User: How does a nanobody grip a surface where charged side chains sit beside nonpolar patches and exposed backbone? The target is the response regulator receiver domain from Gaiella occulta.

Target: MAARSGVTVLIAEDEELMRSFASRVLAEAGYAVVVAGDGVEALELLRERLDVVDLVLTDLDMPGMTGRELLQRVRELAPGLPVLLMSGYTSDGVDAEIAAAAPAAFIAKPFASGALTARVAELLASAGA

Starting nanobody: QVQLQESGGGLVQTGGSLRLSCKASGRTFNILYMAWSRQAPGKQREFVASINWRSGRTYYSGSVKGRFTVSRDNAKETVYLQMNDLKPEDSAVYYCAAYARRSDDPGSGIKTYWGRGTQVTVSS

Modelled complex:
């Protein structure tokens, strides 16, 4: 119980509606949530909060620093930190890119609240003990 | 500033076990995250396992999950890697890394410190 209450997700999403939705869903599921409106802000927050962030949830298609760029920067800063990517499409090329950057996973938009929480839990379990 | 001293490497037969240790020493540092990576000849260095120092949450590459266990002793500032069911493909130099912030200069950000590595050789 205490270990689950200590899990923090950093959300990087430039669209307010999706950012609010994801934040609310994960908070209601018991995660602590830190939000960022773009990839640069997300990376700055991660640098400041590396000791508490357990997973990064990022939109793939953000202006400026994309989710792909953010994933690469996260790997440089914290090579084991799980990253869940959100995208509006299901390209096979995205799957191969994710496999090369494990621990990482993908979730296709649109998704229901249950799909998000299930995917986060699955990634946390597959990446860690 | 942070100095990392790895130990526990060596020669072991397939199916055997080894336990690596990495002690972080130095004053005025707050360790945030510690990790193990490895590099075999002719290959790129790859992630093995890591631990969030405060929460104790651990992460593993798919190739070692279920066989390796990372743990820590915060009081000794030491991270461990228990390696079970070793295979020849696990042969590599294993590196310890620490992600730390200076406690006397918190504005300096997080720095990454690497050990010199310890050789693990798994014979057939």
């Amino acid at each position: 119980m205490a270990a689950r209450s200590g899990v923090t997700v950093l959300i990087a999403e430039d669209e307010e509606l999706m950012r609010s939705f994801a934040s609310r869903v994960l908070a209601e599921a018991g995660y602590a949530v830190v939000v960022a409106g773009d990839g640069v802000e997300a990376l700055e927050l991660l640098r400041e909060r590396l000791d508490v962030v357990d997973l990064v949830l990022t939109d793939l298609d953000m202006p400026g620093m994309t989710g792909r760029e953010l994933l690469q920067r996260v790997r440089e800063l914290a090579p084991g930190l799980p990253v869940l990517l959100m995208s509006g499409y299901t390209s096979d090329g995205v799957d191969a890119e994710i496999a090369a950057a494990a621990p990482a996973a993908f979730i296709a938009k649109p998704f229901a609240s249950g799909a998000l929480t299930a995917r986060v839990a699955e990634l946390l379990a597959s990446a860690g003990a | 500033q942070v100095q990392l001293q790895e130990s526990g490497g060596g020669l072991v037969q397939t199916g055997g076990s080894l336990r690596l240790s990495c002690k972080a020493s130095g004053r005025t540092f707050n360790i945030l995250y510690m990790a193990w990576s490895r590099q075999a000849p002719g290959k790129q260095r790859e992630f093995v396992a890591s631990i969030n120092w405060r929460s104790g949450r651990t992460y593993y590459s798919g190739s070692v999950k279920g066989r390796f266990t990372v743990s820590r002793d915060n009081a000794k500032e030491t991270v461990y890697l228990q390696m079970n069911d070793l295979k020849p493909e696990d042969s590599a130099v294993y590196y310890c890394a620490a992600y730390a912030r200076r406690s006397d200069d918190p504005g300096s950000g997080i720095k990454t410190y690497w050990g010199r590595g310890t050789q693990v050789t798994v014979s057939s």

Model: It has to pair the polar groups it buries while covering the nonpolar ones. In the starting model, the binder's CDR2 faces target D51 and D54, CDR3 reaches helical R47 and L77, and framework residues meet the P79 loop and the C-terminus. All structures and outcomes here are computed, with binding predicted from a model's interface score and never measured. Numbering is sequential along each chain, with no antibody scheme.

User: With that design as the reference, what does S50→N + I110→T do?

Model: Predicted affinity decreases sharply. Binder S50 in CDR2 only grazes target G80, while I110 in CDR3 rests against target R47 and L50. The variant has no reliable pose, so neither swap can be singled out.

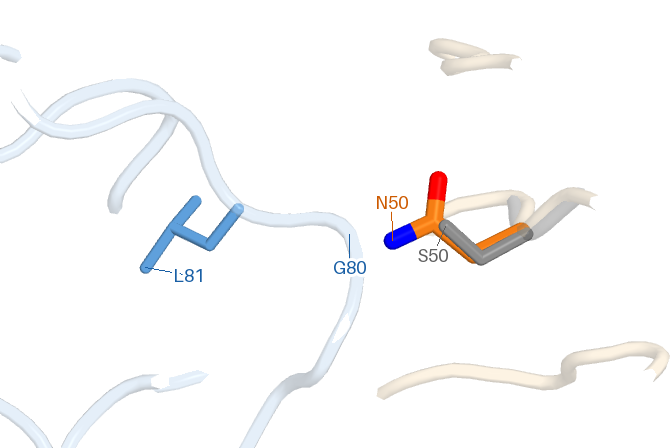
S50→N near target G80 and L81, overlaid on the earlier pose, with the old side chain gray, the new one orange and target residues blue. Throughout, dashed lines are the polar contacts of just the one model drawn; the text goes by what most predictions agree on, which may be fewer bonds.

User: And Y59→G + R101→T?

Model: This pair is predicted to impair binding severely. In CDR2, Y59 hydrogen-bonds to target D54 and covers G80 and P82; in CDR3, R101 bonds to the target's R47 backbone. Removing a ring and shortening a long side chain plausibly sacrifices both holds, though the model cannot place the variant with confidence.

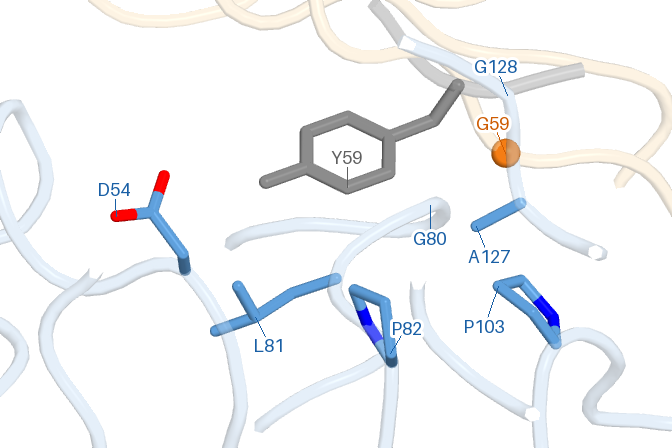
Y59→G with target D54, G80 and P82.

User: What about Y99→S in CDR3?

Model: Predicted affinity increases greatly, and this variant becomes the reference. Tyrosine lies against target L77 and P79, whereas serine hydrogen-bonds to the L77 backbone. Binder Y33 in CDR1 also gains packing on P79 and bonds to the backbone of P79 and L81. The smaller residue probably lets this target loop settle closer.

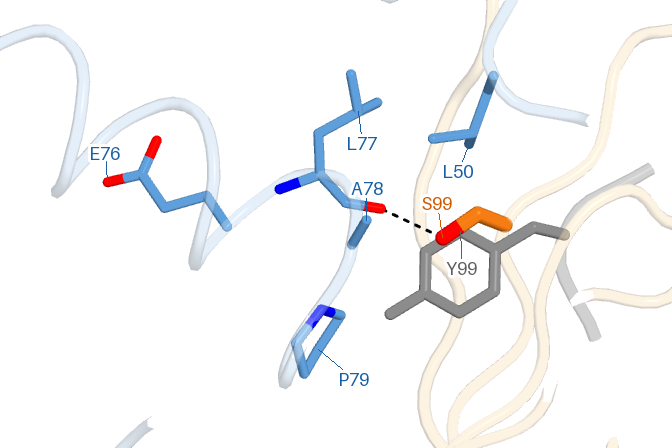
Y99→S beside target L77, A78 and P79.

User: How does R57→N in CDR2 compare?

Model: It is inferior by the score. Arginine forms a salt bridge with target D54 and reaches the G6 backbone. Asparagine offers only a neutral hydrogen bond to D54, and binder S50 loses its bond to the P79 backbone. Charge and reach both appear useful here.

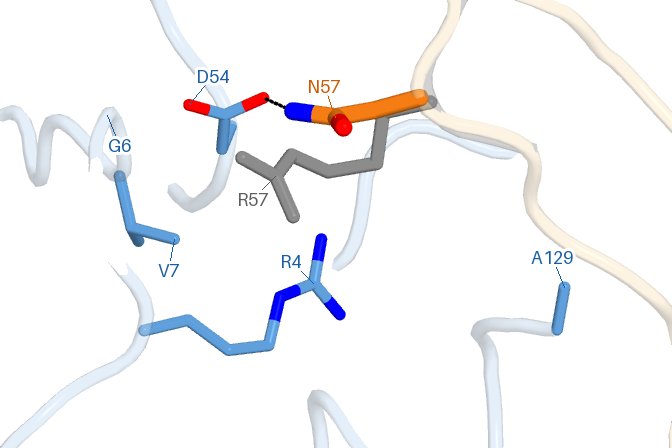
R57→N with target G6 and D54.

User: What happens with I110→N?

Model: Binding is predicted to be heavily impaired. Isoleucine touches target R47, L50 and L77; asparagine gives up L50 but bonds to the R47 backbone. Meanwhile, binder R101 and T112 lose their bonds to the backbone of R47 and L77, respectively. The new bond apparently fails to repay that disruption.

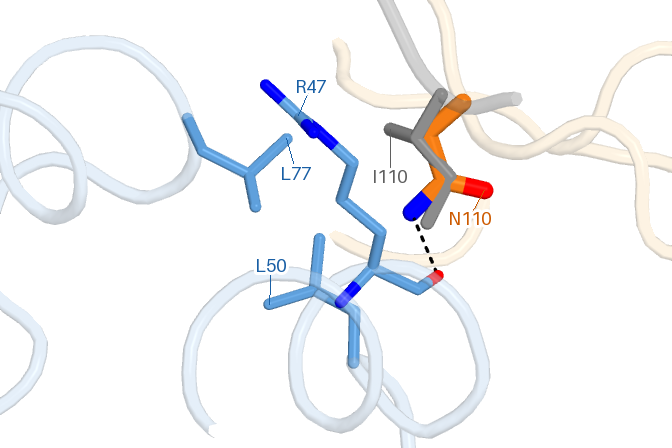
I110→N among target R47, L50 and L77.

User: And Y59→L?

Model: Predicted affinity decreases steeply. Leucine keeps tyrosine's packing on target P82 and A127 but cannot hydrogen-bond to D54. Binder S50 and K65 also lose bonds to the backbone of P79 and S126. The cause could be the missing hydroxyl or the change from a flat ring to a branched chain.

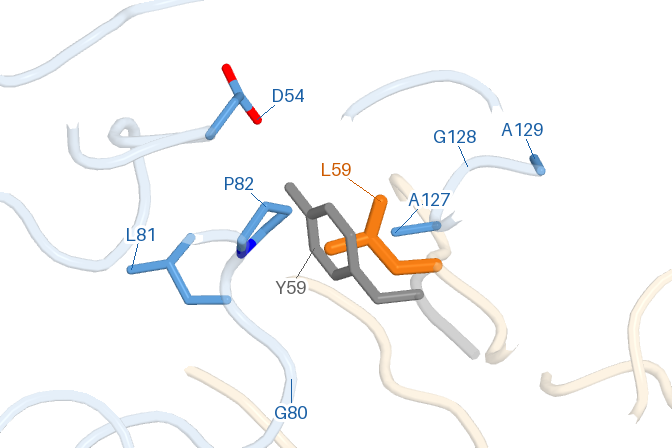
Y59→L with target D54, P82 and A127.

User: What does S99→D give?

Model: The variant is far inferior by the score. Serine bonds to the target's L77 backbone, and aspartate yields no dependable pose. A carboxylate cannot donate a hydrogen bond to a backbone carbonyl and is costly to bury, which may explain the result.

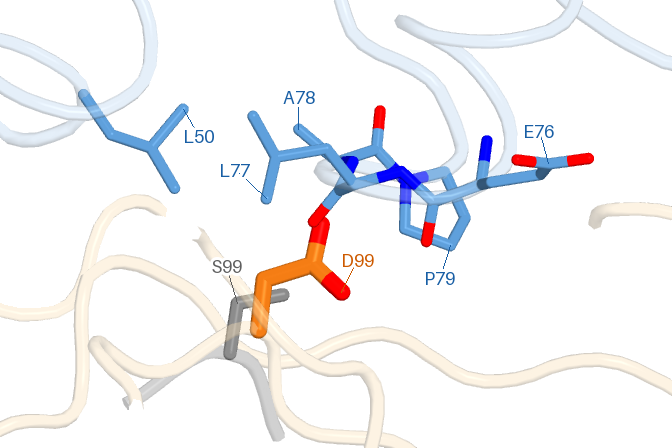
S99→D overlaid on the earlier pose, near target E76, L77 and P79.

User: Suppose the swaps are Y59→L + R101→Q?

Model: Together they are predicted to impair binding greatly. Leucine again lacks the bonds to target D54, now lying against P82, P103 and L124. Glutamine makes no lasting contact where arginine bonds to the backbone of R47 and E48, and binder R57 comes near the like-charged target R4. Since Y59→L is already costly alone, the share of R101→Q is unclear.

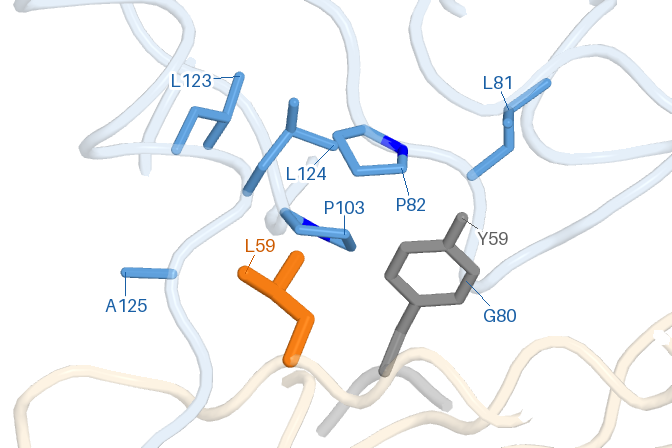
Y59→L with target P82, P103 and L124.

User: How about I110→D + T112→S, both in CDR3?

Model: Predicted affinity decreases. Aspartate forms a salt bridge with target R47 but loses isoleucine's contact with L50. S112 merely brushes E76, whereas threonine bonds to the backbone of E76 and L77. Binder Y33 also loses its bonds to P79 and L81, so the new charge pair seems too little compensation.

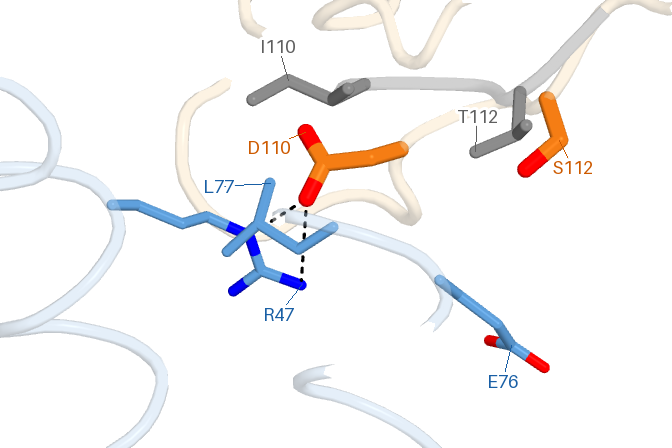
I110→D + T112→S with target R47, E76 and L77, the old binder overlaid on the new pose.

User: And A35→N + T58→N?

Model: That combination is inferior by the score. Position 35 in CDR1 still touches target P79, and position 58 in CDR2 still skims A127 through A129. However, binder Y33 and S50 lose their hold on P79. The larger, polar N35 may crowd the proline, though the swaps are not separated.

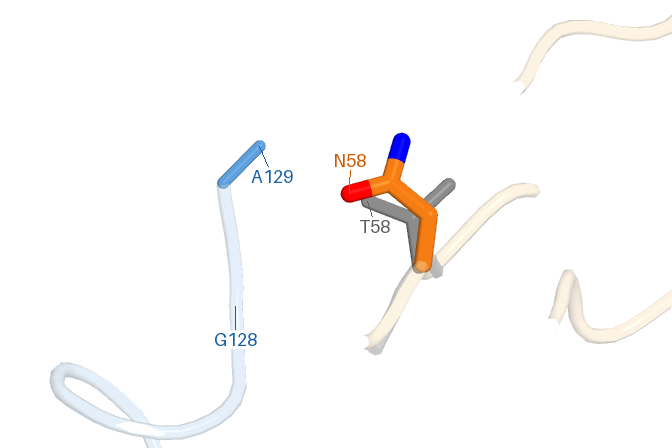
T58→N beside target G128 and A129.

User: What does L32→Y do in CDR1?

Model: It is predicted to impair binding substantially. Both side chains contact target L50 and D51, but the neighbors rearrange. Binder Y33 leaves A78 and P79 and bonds to the V53 backbone, while S50 engages G80. The bulkier ring seems to pull Y33 from a more favorable seat.

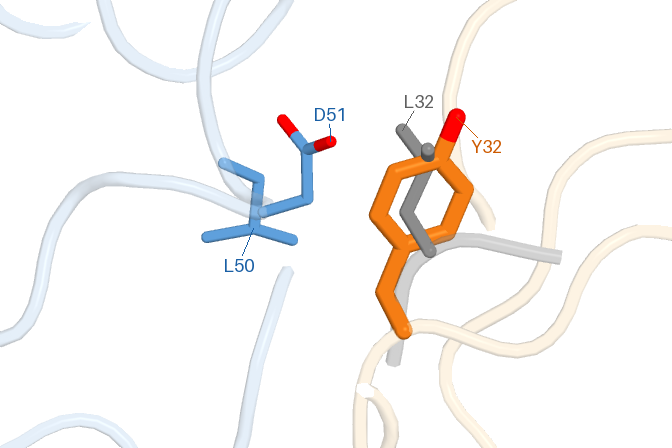
L32→Y against target L50 and D51.

User: What about R57→Y + I110→W?

Model: Predicted affinity decreases markedly. Y57 trades the salt bridge to target D54 for contacts with S126 through G128. W110 leaves L77, lies against L50 and D51, and makes a main-chain bond with R47. The pose shifts, and binder Y33 loses its bonds to P79 and L81. Either large ring could be responsible.

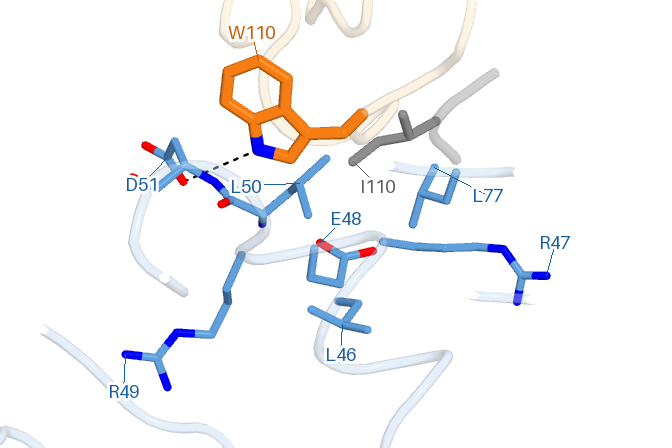
I110→W with target R47, L50, D51 and L77.

User: And Y59→F + I110→S?

Model: This pair is predicted to improve binding and becomes the reference. Phenylalanine gives up the bonds to target D54 but stays on P82 and A127. Serine exchanges isoleucine's packing for hydrogen bonds to the R47 backbone, through both its main chain and its side chain. Binder R101 and T112 lose bonds to R47 and E76, respectively.

Neither swap can take the credit alone. Still, leucine at 59 also lacks the hydroxyl and fares poorly, suggesting that the ring is what matters. At 110, serine may fit where the larger asparagine does not.

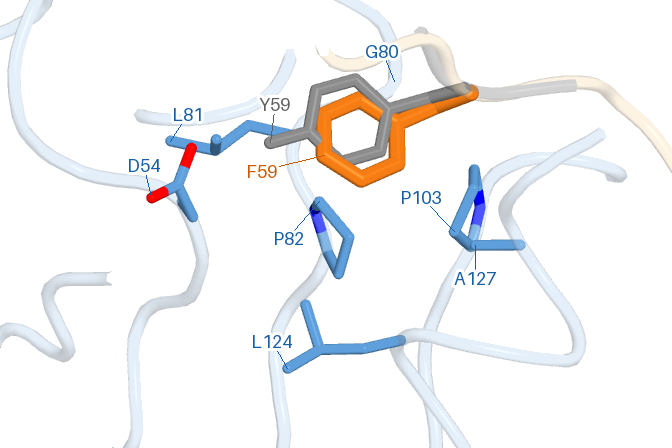
Y59→F with target D54, P82 and A127.

User: What follows from N52→Y in CDR2?

Model: By the score, it is greatly inferior. Tyrosine preserves asparagine's contact with target D51 and its bond to the V53 backbone. Yet binder L32 leaves L50, and Y33 trades its bonds to P79 and L81 for one to G80. The added bulk probably displaces CDR1.

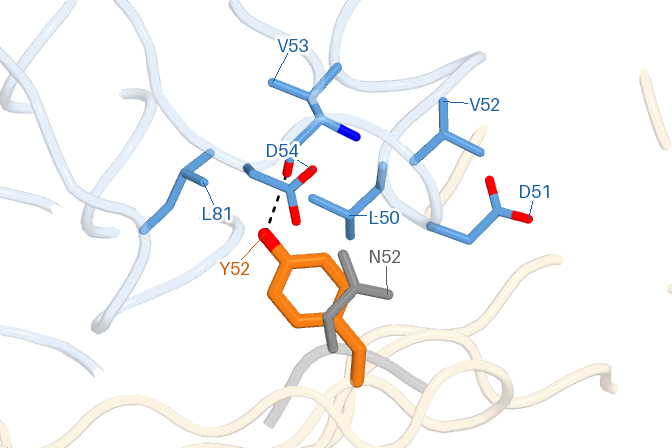
N52→Y near target D51 and V53.

User: And S99→F + R101→Y?

Model: A large decrease in affinity is predicted. In the reference, S99 and R101 bond to the backbone of target L77 and E48, respectively; the variant has no trustworthy pose. Renewed crowding at 99 would fit the result with tyrosine there, but R101→Y may contribute too.

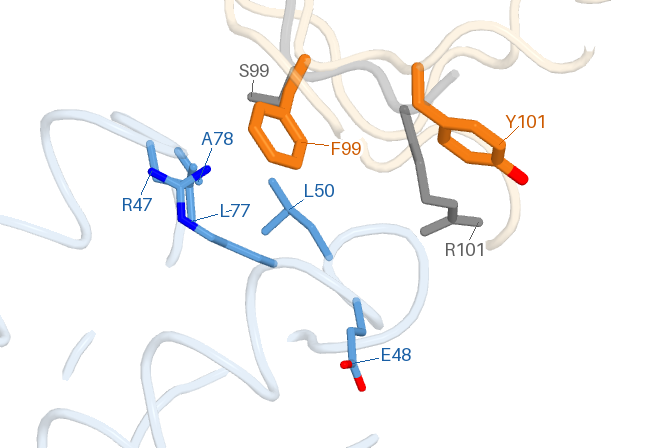
S99→F + R101→Y near target R47, E48 and L77.

User: Which design comes out best, and what does this target want?

Model: The best carries Y99→S + Y59→F + I110→S. It is far superior to the start by the score, with a confidently modelled interface.

Its sequence: QVQLQESGGGLVQTGGSLRLSCKASGRTFNILYMAWSRQAPGKQREFVASINWRSGRTFYSGSVKGRFTVSRDNAKETVYLQMNDLKPEDSAVYYCAASARRSDDPGSGSKTYWGRGTQVTVSS

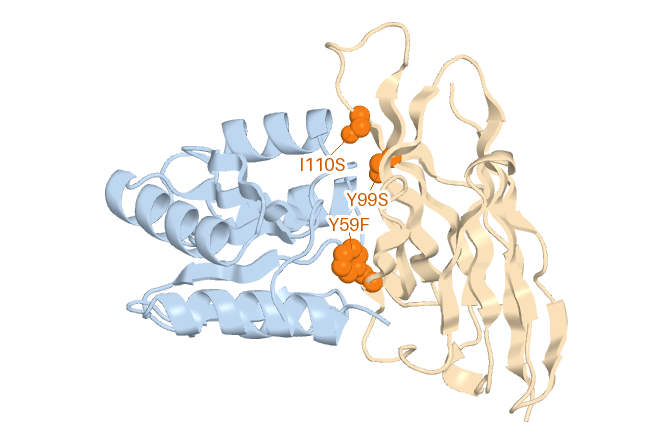
The whole final complex, with the target pale blue, the binder pale orange and side chains that differ from the start as orange spheres.

The predictions favor a close fit around the target's L77 to P82 stretch. Binder Y33 bonds to its backbone, while A35, F47 and W114 surround P79. Position 99 favors a small, neutral hydrogen-bond donor, the clearest gain from a single swap.

On either side, the predictions favor an aromatic ring at binder 59 against target P82 and A127, and a long positive side chain at 57 paired with D54. Serine at 110 suits the R47 backbone, at least alongside F59. Binder R101, T112, Y60 and K65 add further backbone bonds, though their separate worth is untested.

They disfavor bulky rings at binder 32, 52 and 99, aspartate at 99, leucine at 59 and asparagine at 57 or 110. A new contact is expected to be a poor trade when it loosens the hold of Y33 on the target's P79 loop.